Client: The target is probable DNA replication complex GINS protein PSF1 from Dictyostelium discoideum: MFTKTAIELIKELRGTDSIPHYNDTSIKATIDEMIALYEDLIKTITEHKEQKKEPFYLQHAITFHNSINRDKRCILAYLNERLNRIKEYRWSSGQSLLPDQLKERLSQNEIQFFSEYDKILTEYNSKVGLDLTIDPQPPKELYIEVRVIKELGEVVLNSGCTVNLNLNTTHFLKRSDITNLVKNGSLEHII

My starting antibody Fv, with heavy (HC) and light (LC) chains each numbered sequentially: VH: QVQLVQSGAEVKKPGASVKVSCKAFGYTFTGYYMHWVRQAPGQGLEWVGLIYPNSGGTKYAQKFQGRVTMTRDTSISTAYMELSRLRSDDTAVYYCARQVETYRNAGYYFDYWGQGTMVTVSS VL: DIQMTQSPSSVSASVGDRVTIACRASQDIGNWLNWYQQRPGKAPQLLIYKASSLESGVPSRFSGSGSGTDFTLTINSLQPEDFATYYCQQYKSRPVTFGGGTKLEIK

The predicted pose of the binder on its target:
Amino acid sequence: MFTKTAIELIKELRGTDSIPHYNDTSIKATIDEMIALYEDLIKTITEHKEQKKEPFYLQHAITFHNSINRDKRCILAYLNERLNRIKEYRWSSGQSLLPDQLKERLSQNEIQFFSEYDKILTEYNSKVGLDLTIDPQPPKELYIEVRVIKELGEVVLNSGCTVNLNLNTTHFLKRSDITNLVKNGSLEHII
Amino acid sequence: QVQLVQSGAEVKKPGASVKVSCKAFGYTFTGYYMHWVRQAPGQGLEWVGLIYPNSGGTKYAQKFQGRVTMTRDTSISTAYMELSRLRSDDTAVYYCARQVETYRNAGYYFDYWGQGTMVTVSS
Amino acid sequence: DIQMTQSPSSVSASVGDRVTIACRASQDIGNWLNWYQQRPGKAPQLLIYKASSLESGVPSRFSGSGSGTDFTLTINSLQPEDFATYYCQQYKSRPVTFGGGTKLEIK
């Protein structure tokens, strides 16, 4: 049955919430199948050109054509989904490097893709002055850690955000939003 | 409902071997790495090794290389750890643990652990 | 191998206290660090992955921070059920390695 190997590539991805080993063997087998199907299509058309109006002749040609297209779509979907998972990993990890366990599962082209994608993100983050993919500590001058000394309850900050400042709770807040509250003793700056 | 159920406690003499089993329930056994981690009484966690059930591929901590063998039977979703030439300092609780790795949140951790198997090595 | 060092090895604290546990890696591991809680007689349970991300069902009083080589686990407003031993674990490289553990005793 045609396209079985291509379908198994897609099943491999559906069966995991990780990035599985790059399946070079099945990709090559699918490409070999596409080449063989193309050769069969050309042979069918060439050998039966006087009979190309025959229902069975056209049925065979259509079957080869559709099988080639299905293999193509499966390979492209497989490769594209892997690239999407690599991009999502870069965003969620916040790291410019890959752990060894993940790196061993990628193709060389996929490792190169990660490197180039990381360069683009790093350059963009540098230009905007923040890292969109890391949940790091914000600059200390902009945000400070405070302890609630007086029960304030639900407070609307200057930025428009609402926070719940219960007694003895600790919060990481923008200094400009809470300067008066620190000054009046409602919040205590924790160094 | 993911669950890992291990074989019962074992008492062995020095020089013997022990084989601990870990049966997986509620998930596709071949889709996740299985790790073995041990804990001597009153001490911390020590990684022993891993097996990938799909291929049967293994990697062992250097300390156990040559004494440990990890296998699996995919037909019954069960992993095994066999430790040979037992010594008194092999006395520990042996855990199996499933590795999760998710690209969406870059997670890589042991999310489900077996209940542990106490292996006691004494004369 | 990447060595993981935890401090302190034990700590006693009262309900309501804030407790901080440190973990140091022998080399840069980025944010590829997990925290586990182990109650007496039980298997470890994941608390925090990727240095700062809370596992589903973990109370918000737990938080993690750090990157590179220095990491901390913080428990705000300590509860009686938090009596346990806590382990950090790196996953940058194999073999994965654990810290020595920090035993938290509640008075």

Consultant: All structures and binding outcomes here are computed predictions, without experimental support.

Client: What's the verdict on HC E101->N + LC N31->H?

Consultant: Unfavorable: much weaker predicted binding. HC E101 forms a salt bridge with target R105, and LC N31 hydrogen-bonds to the backbone of target S93. The mutant has no reliable placement, and either change could be responsible.

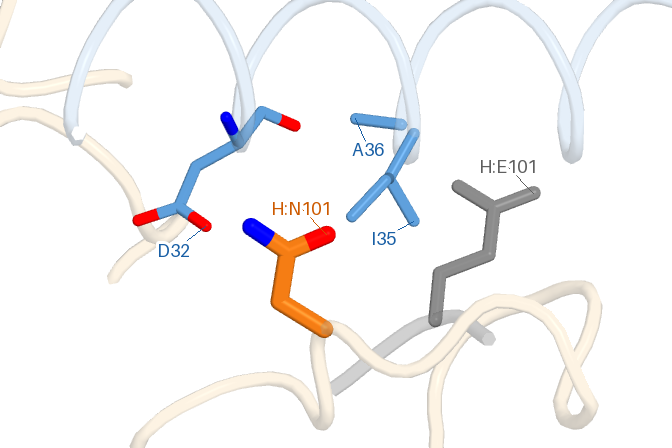
HC E101->N near target D32, I35 and A36, with the old binder overlaid on the new pose (old side chain gray, new orange, target blue). Only one of the repeated predictions is pictured each time, with dashes for its possible hydrogen bonds; the text counts only contacts that most of the models share.

Client: What happens with HC Y103->K + HC R104->E?

Consultant: Predicted binding drops sharply. HC Y103 rests against target D17, S18, I19, R85 and E88, while HC R104 pairs with target D17. No dependable pose remains. Lost ring packing and repulsion between acids are both plausible causes.

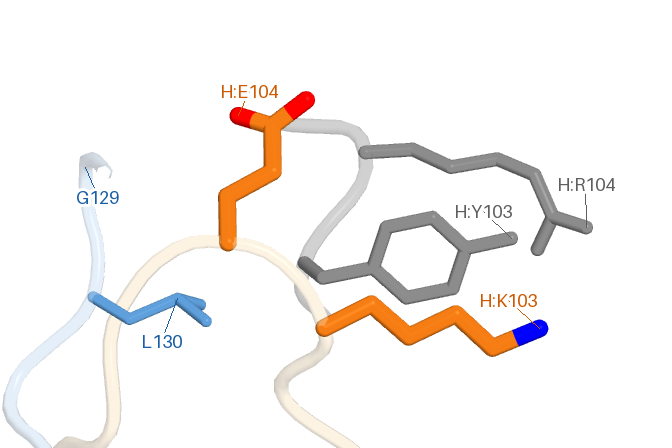
Overlay of HC Y103->K + HC R104->E, with target G129 and L130.

Client: Does it bind better with HC Y103->I alone?

Consultant: No, it is predicted to be far worse, with no convincing pose. Isoleucine is hydrophobic but short and branched, so it probably cannot cover the patch that tyrosine's flat ring spans.

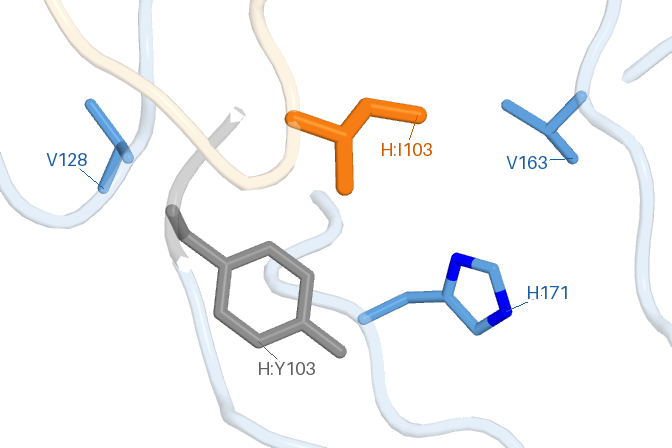
Overlay of HC Y103->I, with target V128, V163 and H171.

Client: What's the verdict on HC E101->D + LC R94->Y?

Consultant: Favorable: stronger predicted binding, making this the baseline. The shorter HC D101 keeps the salt bridge to target R105. In CDR-L3, LC Y94 trades a salt bridge with target E104 for a hydrogen bond, lies against target D100, Q101 and E104, and bonds to that D100 through its backbone. Broader contact may help, though neither mutation is tested alone.

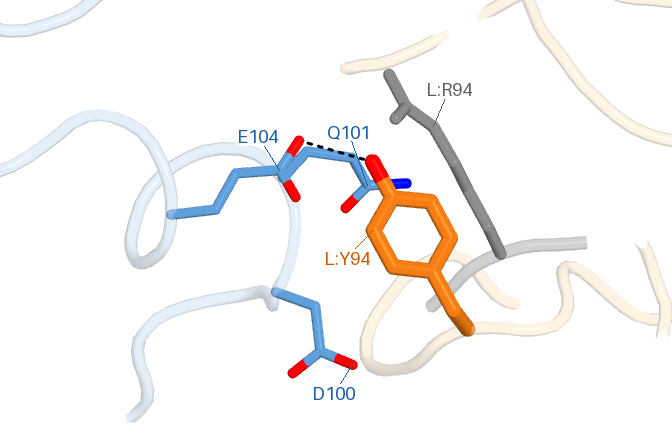
LC R94->Y with target D100, Q101 and E104.

Client: Suppose I introduce HC Q99->H + LC Y94->R?

Consultant: Expected binding falls steeply, and the pose becomes uncertain. HC Q99 only grazes target R105, so losing the tyrosine's packing seems the likelier cause, but histidine could also interfere.

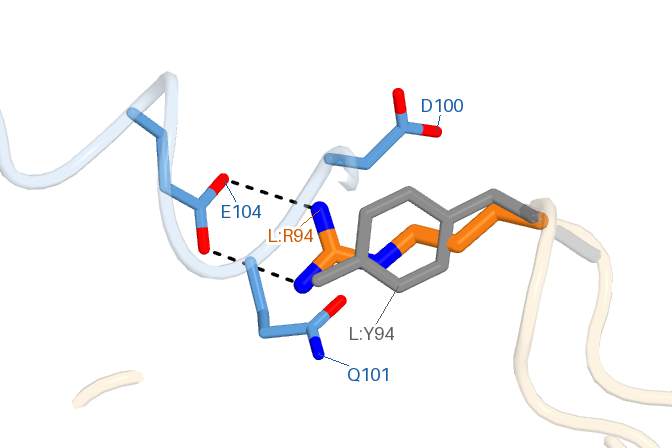
Overlay of LC Y94->R, with target D100, Q101 and E104.

Client: Is binding better with LC S93->A + LC Y94->R?

Consultant: No, far worse in the prediction, with no trustworthy pose. LC S93 merely brushes target D100, which again points toward the missing tyrosine.

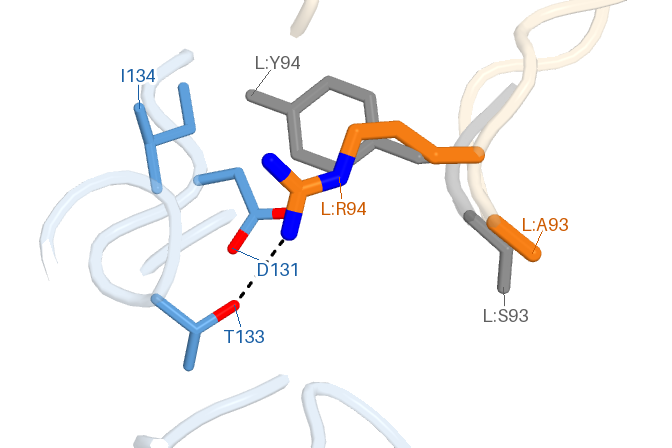
Overlay of LC S93->A + LC Y94->R, with target D131, T133 and I134.

Client: And the verdict on LC S93->L + LC Y94->R?

Consultant: Unfavorable: much weaker modelled binding and no settled placement. These three designs all remove LC Y94, suggesting that the baseline relies on its contacts around target D100. The start tolerates arginine there, so context, perhaps HC D101, seems to matter.

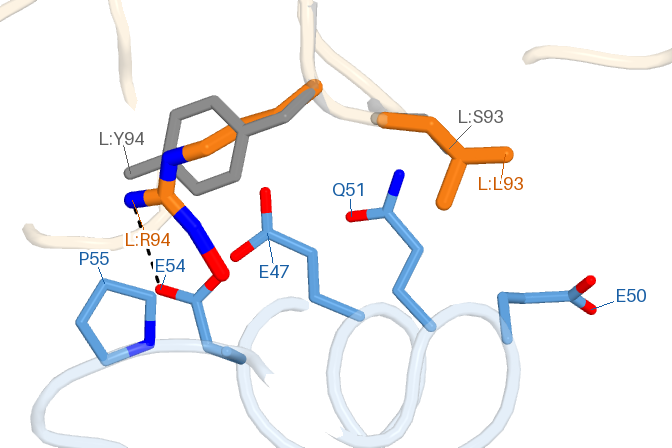
Overlay of LC S93->L + LC Y94->R, with target E47, E50 and E54.

Client: What happens if LC W32->Y goes in?

Consultant: Predicted binding increases slightly, and this becomes the baseline. In CDR-L1, tryptophan sits against target Y89, S93, Q95 and P99. Tyrosine retains most of that packing and hydrogen-bonds to target Y89 and the backbone of target L97, although LC N31 loses a hydrogen bond to target Q95. A ring with a polar tip appears to suit this spot.

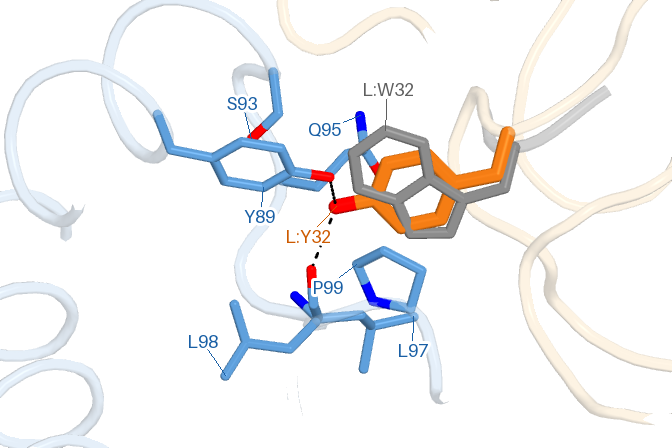
LC W32->Y with target Y89, Q95, L97 and P99.

Client: Does it bind better with HC L50->W + HC T102->S + HC Y108->F + LC V96->W?

Consultant: Yes, it is predicted to, and all four enter the baseline. LC W96 reaches target Q101, where valine has no stable contact. HC F108 stays against target Y89 and exchanges target P99 and Q101 for L102. HC S102 gives up a hydrogen bond to target D17, and HC W50 only skims the surface. Elsewhere, HC Y33 and HC D101 gain hydrogen bonds to target R105 and S18, respectively. The aromatics may fill the interface better, but no single mutation can take the credit.

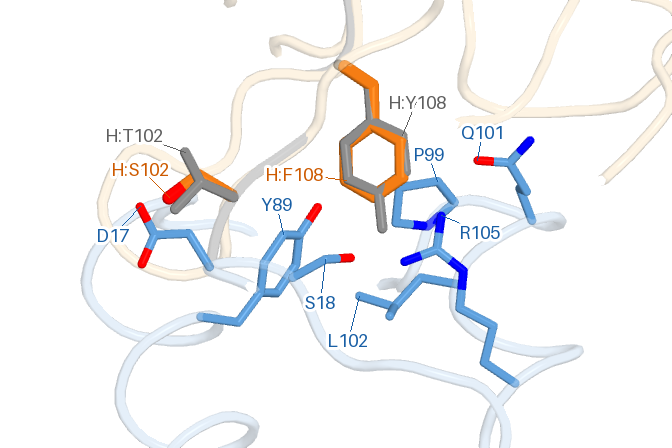
HC Y108->F + HC T102->S with target D17, Y89 and L102.

Client: What's the verdict on HC F108->M?

Consultant: Indifferent: no real predicted change, so the baseline stays. Methionine leans on target P99 and Q101 instead of Y89 and L102. This position seems to accept different large hydrophobic side chains.

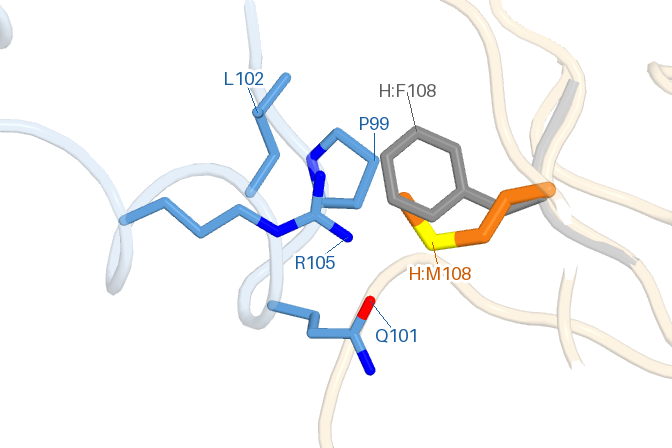
Overlay of HC F108->M, with target P99, Q101 and L102.

Client: What happens with HC W50->L + HC R104->I?

Consultant: Computed binding decreases greatly, leaving no reliable pose. Isoleucine cannot replace the salt bridge from HC R104 to target D17. Earlier baselines carry HC L50, so I suspect the lost arginine, though this pair cannot prove it.

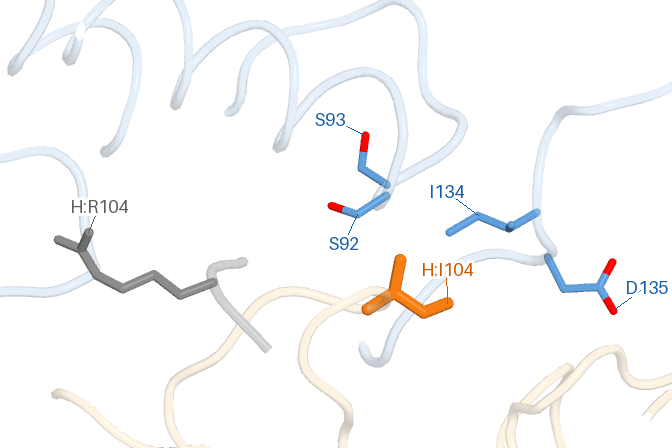
Overlay of HC R104->I, with target S92, S93, I134 and D135.

Client: Is binding better with HC N105->Y + LC S93->T?

Consultant: No, it is predicted to be about the same, and neither is kept. Before and after, HC position 105 only brushes target S92, and LC position 93 target D100. The new tyrosine also grazes target D17, but both positions look peripheral.

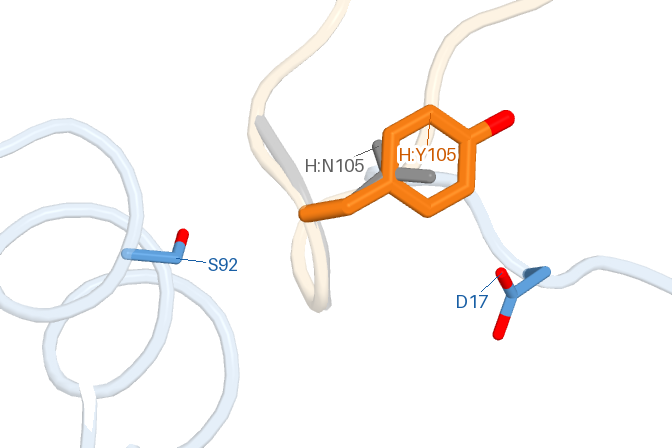
HC N105->Y with target D17 and S92.

Client: What's the verdict on HC W50->L + HC F108->E?

Consultant: Unfavorable: far weaker predicted binding. Glutamate loses the packing against target Y89 and L102, and HC L50 makes no lasting contact. The binder shifts, breaking the HC Y33 hydrogen bond to target R105 and the HC K59 salt bridge to target E104. A charge probably fits this hydrophobic patch poorly, although leucine may contribute.

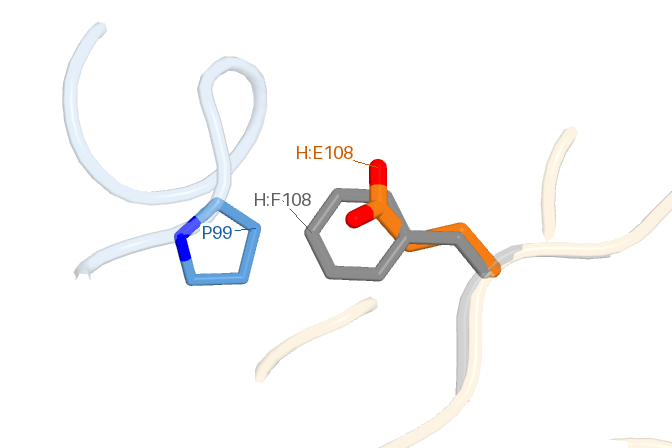
Overlay of HC F108->E, with target P99.

Client: Suppose I introduce HC Y33->D + HC W50->Q + HC D101->Q + LC Y32->N?

Consultant: Predicted binding stays about level, so the baseline stands. HC D33 takes over the salt bridge to target R105, while HC Q101 bonds to the backbone of target I19. HC D33 and HC Q50 both hydrogen-bond to target Q101. LC N32 bonds to target Q95 but lacks the ring's packing, and LC Y94 loses hold of target E104. Gains and losses may cancel.

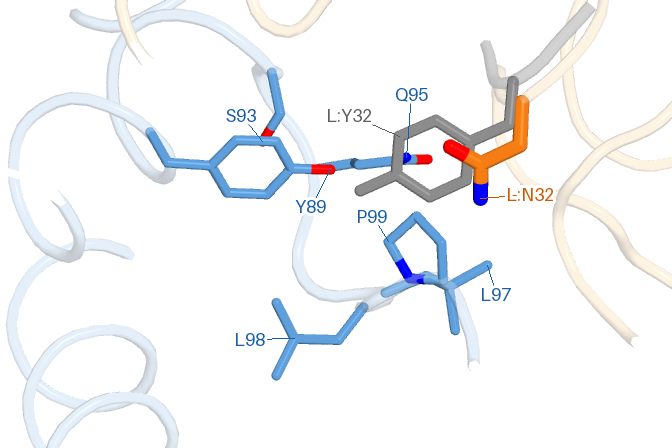
LC Y32->N with target Y89, Q95, L97 and P99.

Client: Which design is best overall?

Consultant: The one combining HC L50->W + HC E101->D + HC T102->S + HC Y108->F + LC W32->Y + LC R94->Y + LC V96->W. It has a confidently modelled interface and is predicted to bind far better than the start: VH: QVQLVQSGAEVKKPGASVKVSCKAFGYTFTGYYMHWVRQAPGQGLEWVGWIYPNSGGTKYAQKFQGRVTMTRDTSISTAYMELSRLRSDDTAVYYCARQVDSYRNAGFYFDYWGQGTMVTVSS VL: DIQMTQSPSSVSASVGDRVTIACRASQDIGNYLNWYQQRPGKAPQLLIYKASSLESGVPSRFSGSGSGTDFTLTINSLQPEDFATYYCQQYKSYPWTFGGGTKLEIK

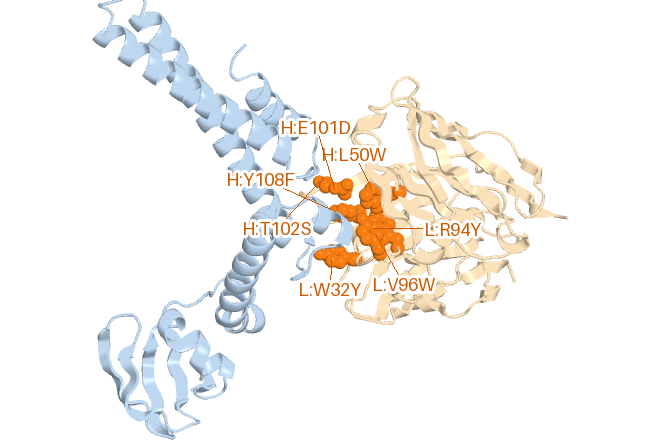
The final complex, with the target pale blue, the binder pale orange and side chains differing from the start as orange spheres.

Client: What does this target want from a binder?

Consultant: In CDR-H3, the predictions favor tyrosine at HC 103 spanning target D17 to I19 and the helical R85 and E88, arginine at HC 104 facing target D17, and a large hydrophobic residue at HC 108. They also favor an acid near target R105, supplied by HC 101 or, alongside other changes, HC 33.

Along the target stretch from Q95 to E104, they favor aromatics: LC Y32, LC Y94 and LC W96. Avoid isoleucine at HC 103. On the less direct evidence of combined mutations, also avoid replacing HC R104, putting a charge at HC 103 or HC 108, and returning LC 94 to arginine.